# Editing a nanobody against a bacterial nicotinamide-nucleotide amidohydrolase family protein

The surface covered by this nanobody comprised a pair of strands, the turn between them, an adjacent helix and nearby loops. It belonged to a bacterial protein of the nicotinamide-nucleotide amidohydrolase family. All structures and binding effects described here were inferred by computation, not measured.

Target sequence: MTIEQVLAEKLIAAGWTVAVAESCTGGGLGARITSVPGSSAYFTGGVISYSNAIKTGWLGVEASTIERDGAVSESVAGAMADGVRVRMKSDLGVGITGVAGPDGGSPLKPVGLVFIAVSIHGLIDARRCLFTGDRVAVRASAVETALQMLLAAVDSVHAKES

Starting nanobody: QVQLQESGGGLVQAGGSLRLSCAASGRTSSIKAMGWFRQAPGKEREFVAAILVRGGFTNYADSVKGRFTISRDNAKNTVYLQMNSLKPEDTAVYYCAAITRVGRDSEYDYWGQGTQVTVSS

Predicted starting complex, target first:
């Protein structure tokens, strides 16, 4: 079974829903989740927050957080994850923000730097990732990691009982 | 069914540190998350920090991020709040709380008695 099929089974069994907030991945996470037939049972929707104005206006990310830490940061990824969860009224939210390249990197925030966060009703786990490869590879790795983090999030609350 | 007991409060000078503990007893296997709230005189109770008992999921109020750390001892069913760089505005009664079900309509079901933290100038 693919990871998105395993995730589907666990979300259905739990009666839980998920929403996504994507920046550098451009909708790739939502596309993977919805590739499973019947995903409307657990996928509520998402926001492609490619600009800071969308992060603040649609996800409720504080402008001061973006000013202080930059859009590619742990704090912004966490705020995106919880913001989309609240706005879409889901149990889980995912936030992805990063530098997919080939341009846009800096010494402090190089190409391949991606922050991925999952919110479980306001409880947040965030990961700083530095992926290798070109833009396609960075985006694909970010989506794969987000799916793994979602699966771990469901397991942390709804661990299979014997 | 779940009882929570806080400890570690006290008087400390500004810039100092304290570690609060919250021990859970009773039906502890049903606990999904534990957290800390505080209430200063004349103010409403406010969220401080929370931790999911499985995994690395935490949440912090903005006013304490970078200064406070929540953690859990898996063997002791105990949650800690490490409070560093304390300020007079951190003065409050600190309450431990627990949830046995995480969900859309979940609220903290169980509360401790509270422990006083006083930060002097």

At the start, the nanobody's CDR2 lay across the strands and helix, CDR1 reached the end of the helix, and CDR3 met the loops around target W16, K89 and H121. Each mutant was made from, and compared with, the best design so far, called the template.

## 1. F57D

F57D was predicted to be very harmful and was dropped. In the template, F57 of CDR2 rested against target V118, I120, L123, I124, D125 and A153, a largely hydrophobic patch between strands and helix. With aspartate, no reliable binding pose emerged. A short, charged side chain would probably leave this patch unfilled while being costly to bury.

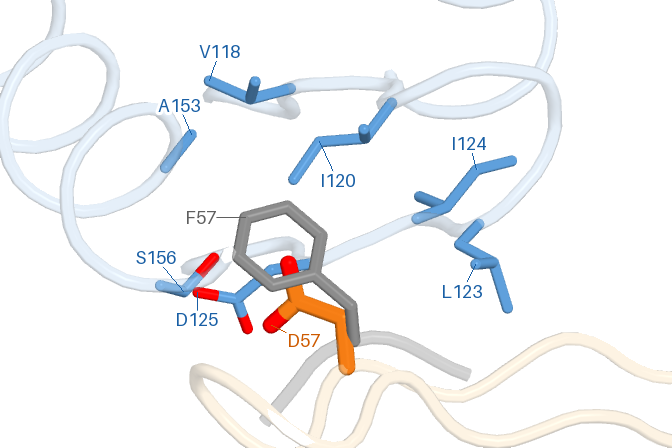
F57D laid onto the template's pose near target V118, I120, L123 and A153, with the old side chain gray, the new one orange and target residues blue. Throughout, dashed lines are the polar contacts of just the one model drawn; some don't hold up in repeat predictions, and the text doesn't count them.

## 2. G55N

The predicted effect of G55N was strongly negative, so glycine stayed. This CDR2 residue had only grazed target S156, yet the mutant could not be placed on the target with confidence. So slight a contact did not explain the result. The loop may have needed glycine's small size or its unusual backbone freedom.

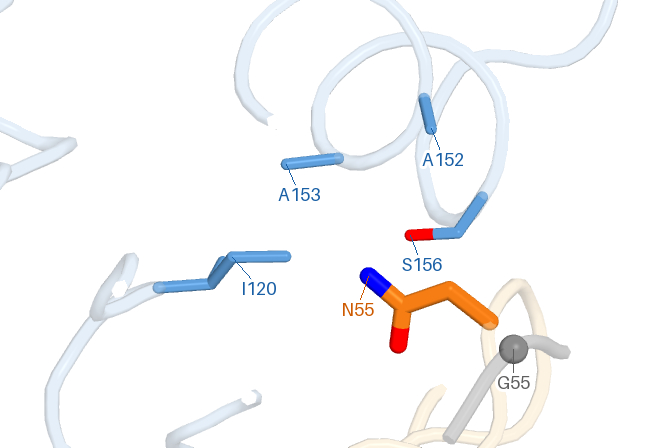
G55N laid onto the template's pose beside target I120, A152, A153 and S156.

## 3. F57Y

F57Y had a large negative predicted effect and was discarded. Phenylalanine's contacts with the patch around target V118, I120 and A153 gave way to an uncertain pose. Tyrosine adds only a hydroxyl, which suggested that the tip of the ring had either no spare room or no suitable hydrogen-bond partner.

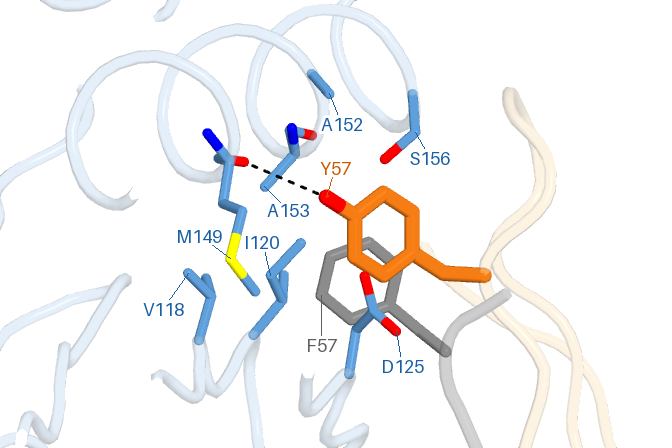
F57Y among target V118, I120, D125, M149 and A153.

## 4. A33I

A33I, in CDR1, was predicted to be helpful and entered the template. Alanine had made no consistent target contact, whereas isoleucine reached target H121 and L123. The larger hydrophobic side chain plausibly filled a gap beside the turn.

Elsewhere, binder A50 gained contact with target L123 as binder L52 lost it. Backbone hydrogen bonds also appeared between binder V102 and target W16, and between binder R104 and target D91, so part of the benefit may have come from better seating of CDR3.

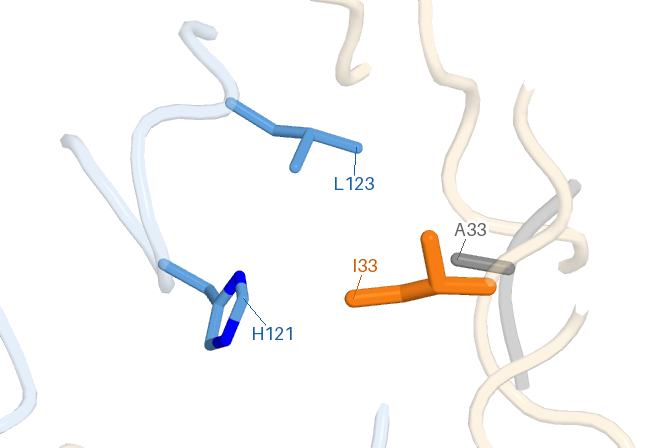
A33I beside target H121 and L123.

## 5. G56H

For G56H the predicted effect was positive, and the edit was carried forward with A33I. Both glycine and histidine at this CDR2 position only brushed target I124 and D125, so direct contacts did not account for the gain. Binder I99 newly touched target H121, hinting at a small adjustment in how the nanobody sat.

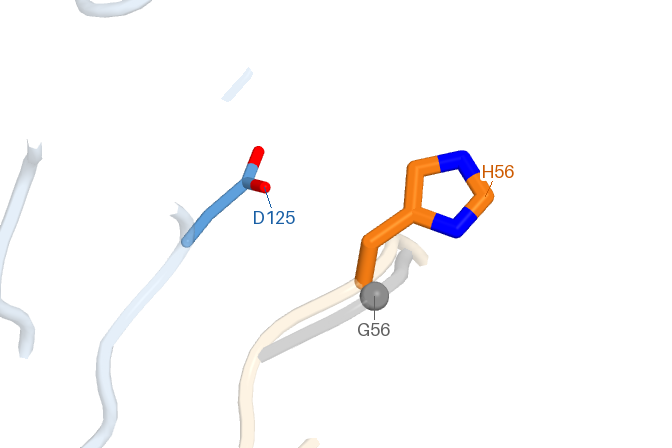
G56H near target D125.

## 6. S106V

S106V was predicted to be highly harmful and was not kept. Serine in CDR3 had hydrogen-bonded to target H121 through both backbone and side chain, while valine hardly reached it. Binder G103 gained a backbone hydrogen bond to that histidine, but binder R104 lost a salt bridge with target D91. Replacing a small hydroxyl-bearing residue with a branched hydrophobic one probably disturbed this polar network.

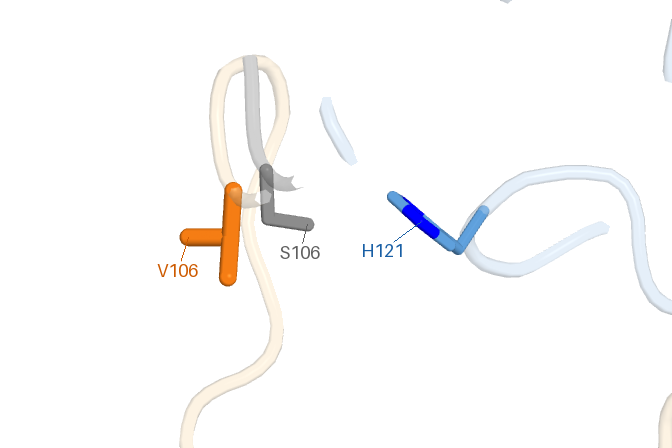
S106V next to target H121.

## 7. F57P

The prediction for F57P was strongly negative, leaving the template unchanged. Where phenylalanine had joined the target's strands to its helix, proline gave no dependable pose. Proline lacks the aromatic ring's reach and also constrains the backbone, which could have strained the neighbouring hydrogen bond between binder T58 and target I124.

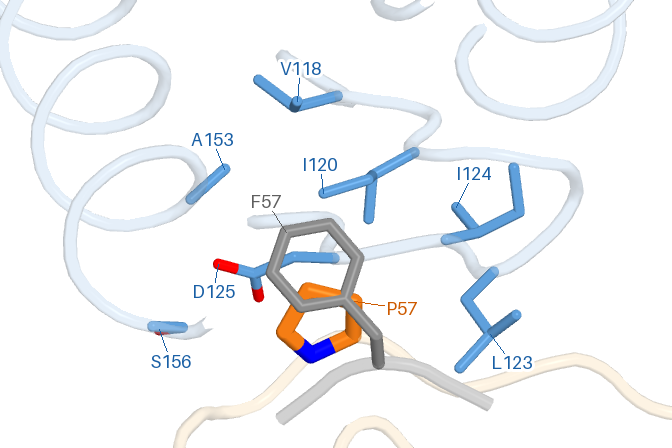
F57P with target V118, I120, L123, I124 and A153.

## 8. I33V

Shortening the CDR1 side chain with I33V was predicted to be harmful, and isoleucine remained. Valine still met target L123 but no longer reached H121. Binder K32, A50 and I99 also lost their packing against target V157, L123 and H121, respectively. New contacts from binder V102 and G103 to target H121 apparently did not compensate, suggesting that isoleucine's extra carbon helped span the turn.

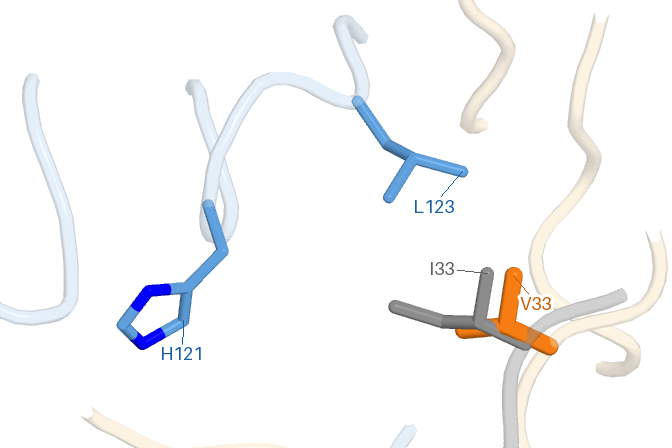
I33V beside target H121 and L123.

## 9. R54F

R54F, in CDR2, had a negative predicted effect and was set aside. Arginine had lain against target S156; phenylalanine touched both S156 and A159, while binder K32 lost its packing against target V157. The added contact therefore brought no net benefit. A flexible, charged side chain may have suited the end of the helix better than a rigid hydrophobic ring.

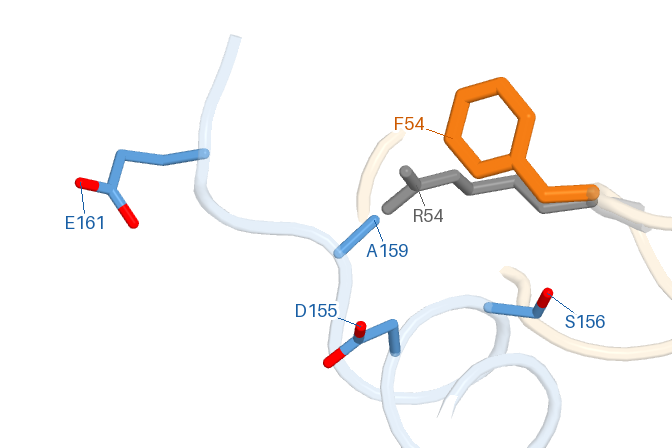
R54F near target D155, S156, A159 and E161.

## 10. S106G

S106G was predicted to be harmful, so serine was retained. Glycine preserved the backbone hydrogen bond to target H121 but could not supply the side-chain one. Binder V102 lost its backbone bond to target W16, and binder K32 and R104 lost packing against target V157 and D91, respectively. The penalty was smaller than with valine, perhaps because glycine still let the backbone approach the histidine.

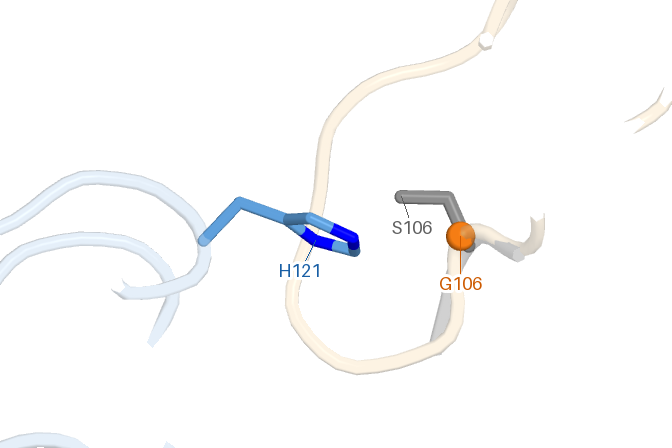
S106G next to target H121.

## 11. F57L

With F57L, the predicted effect was severely negative and the edit was rejected. No trustworthy pose replaced the one in which phenylalanine had covered the patch around target I120, L123 and A153. Because leucine is also hydrophobic, the result implied that the site depended on the ring's size and flat shape as well as its nonpolar character.

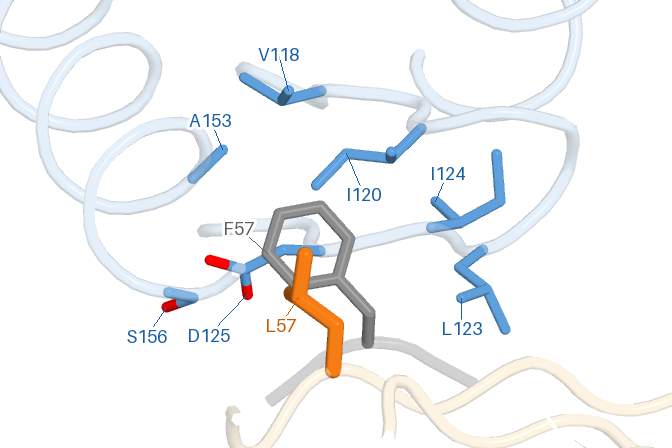
F57L among target V118, I120, L123 and A153.

## 12. V102Y

V102Y, in CDR3, was predicted to be very harmful and went no further. Valine had nestled against target W16 and V157 and made a backbone hydrogen bond to W16. Tyrosine extended the contacts to target H121 and H158 but lost that bond.

Although binder G103 gained a backbone bond to target H121, binder K32 and L52 both lost contact with target V157, including the lysine's hydrogen bond. The bulky ring probably pushed these neighbours away from the helix.

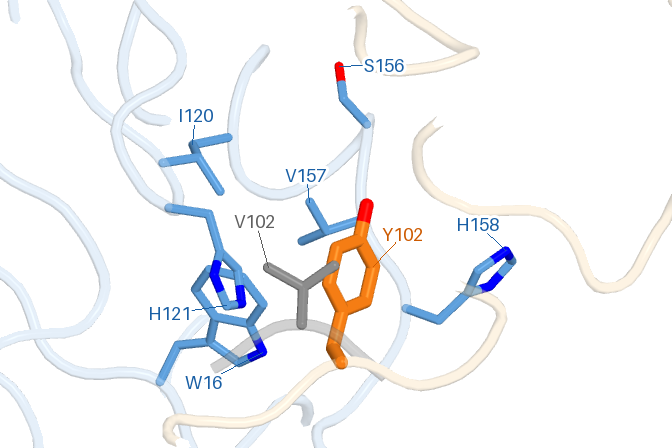
V102Y with target W16, H121, V157 and H158.

## 13. F57W

A strongly negative effect was predicted for F57W, and the template kept phenylalanine. Tryptophan touched all the same target residues and added S119, while binder L52 gained contact with target S156. These contacts did not explain the penalty. One possibility was that the larger ring fitted only with strain, consistent with a site closely matched to phenylalanine.

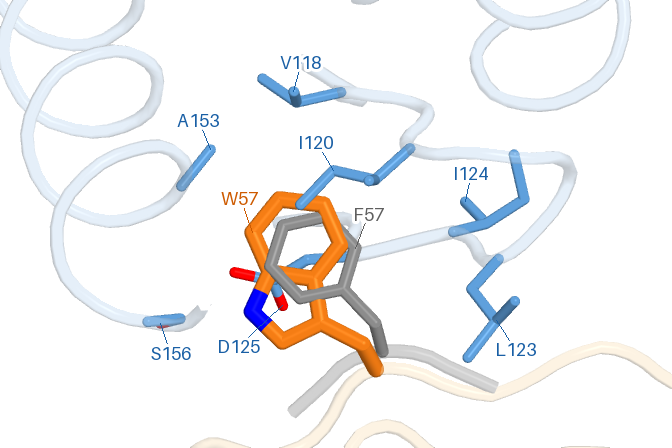
F57W among target V118, I120, L123, D125 and A153.

## 14. L52I

The CDR2 edit L52I was predicted to be highly harmful and was left out. Leucine had leaned on target V157, and isoleucine touched I120 and S156 as well. However, binder S106 lost its backbone hydrogen bond to target H121. Moving the side-chain branch closer to the backbone may have shifted the fit enough to disturb CDR3, even with size and hydrophobicity conserved.

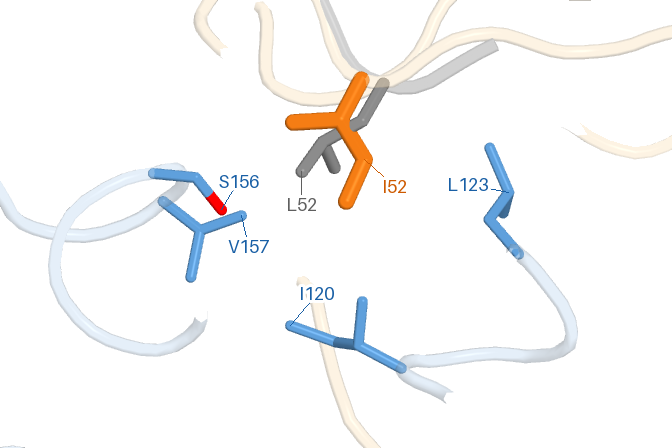
L52I near target I120, L123, S156 and V157.

## 15. I33L

I33L was predicted to be harmless but offered no clear gain, so the template stayed as it was. Leucine contacted target H121 and L123 just as isoleucine had. Taken with the poorer predictions for alanine and valine, this suggested that hydrophobic reach mattered more than branching at binder position 33.

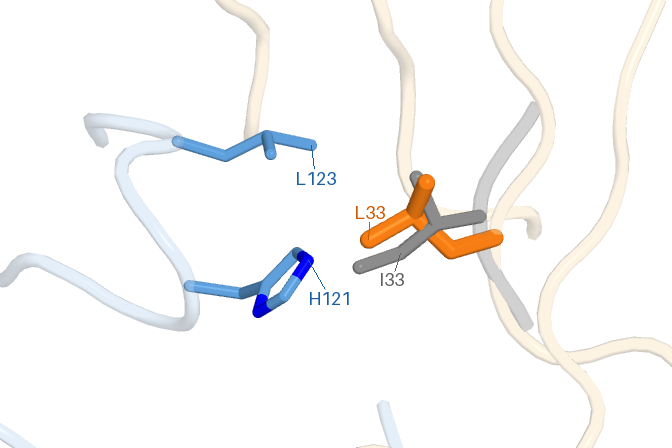
I33L beside target H121 and L123.

## 16. G103N

G103N had a positive predicted effect and joined A33I + G56H in the template. Like glycine, asparagine at this CDR3 position made only glancing contact with target W16, D91 and H121. The new interactions arose in CDR2, where binder R54 hydrogen-bonded to the backbone of target S156 and A159. The benefit may thus have been indirect, although the local contacts did not reveal how.

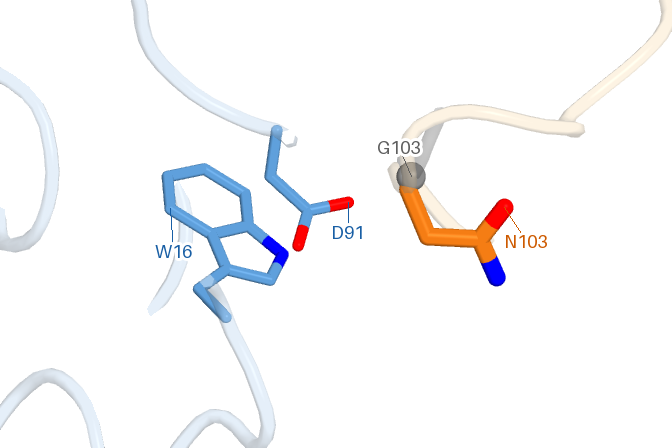
G103N near target W16 and D91.

## 17. N59L

The predicted effect of N59L was about neutral, and the edit was not adopted. Leucine kept this CDR2 position against target G122 and L123 but gave up asparagine's hydrogen bond to the G122 backbone. Binder R54 also lost a salt bridge with target E161. Either those polar interactions contributed little, or leucine's hydrophobic contact offset their loss.

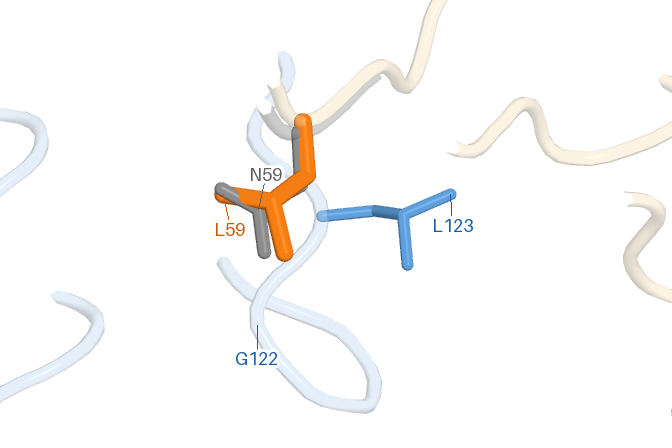
N59L beside target G122 and L123.

## The final design and what the target wanted

The best design carried A33I + G56H + G103N. It was predicted to be far better than the starting nanobody, and its interface was modelled with confidence.

Final nanobody: QVQLQESGGGLVQAGGSLRLSCAASGRTSSIKIMGWFRQAPGKEREFVAAILVRGHFTNYADSVKGRFTISRDNAKNTVYLQMNSLKPEDTAVYYCAAITRVNRDSEYDYWGQGTQVTVSS

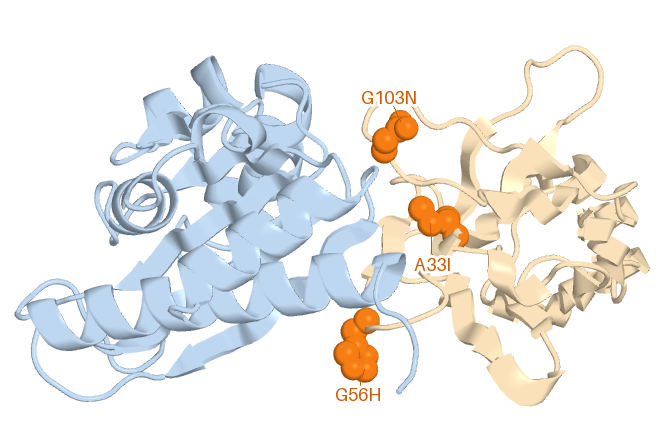
The whole final complex, with the target pale blue, the binder pale orange and the side chains of A33I + G56H + G103N as orange spheres.

Above all, the predictions favored phenylalanine at binder position 57, against the hydrophobic patch around target V118, I120, L123 and A153. Beside it, binder T58 paired with the backbone of target I124. At the target's H121 turn, they favored isoleucine or leucine at binder position 33 and a small, hydrogen-bonding serine at 106, while position 59 accepted asparagine or leucine.

Along the helix, the preferred binder residues were leucine at 52, arginine at 54, glycine at 55 and a compact valine at 102. Binder K32 and R104 supplied polar links to target V157 and D91, respectively, though neither was edited. Histidine at binder position 56 and asparagine at 103 were favored over glycine despite scant direct contact.

The predictions argued against every tested replacement of binder F57, against aromatic bulk at 54 or 102, and against isoleucine at 52 or a shorter side chain at 33. Touching more target residues was not enough: the favored designs filled the space beside the turn while preserving the hydrogen bonds to target W16, H121 and V157.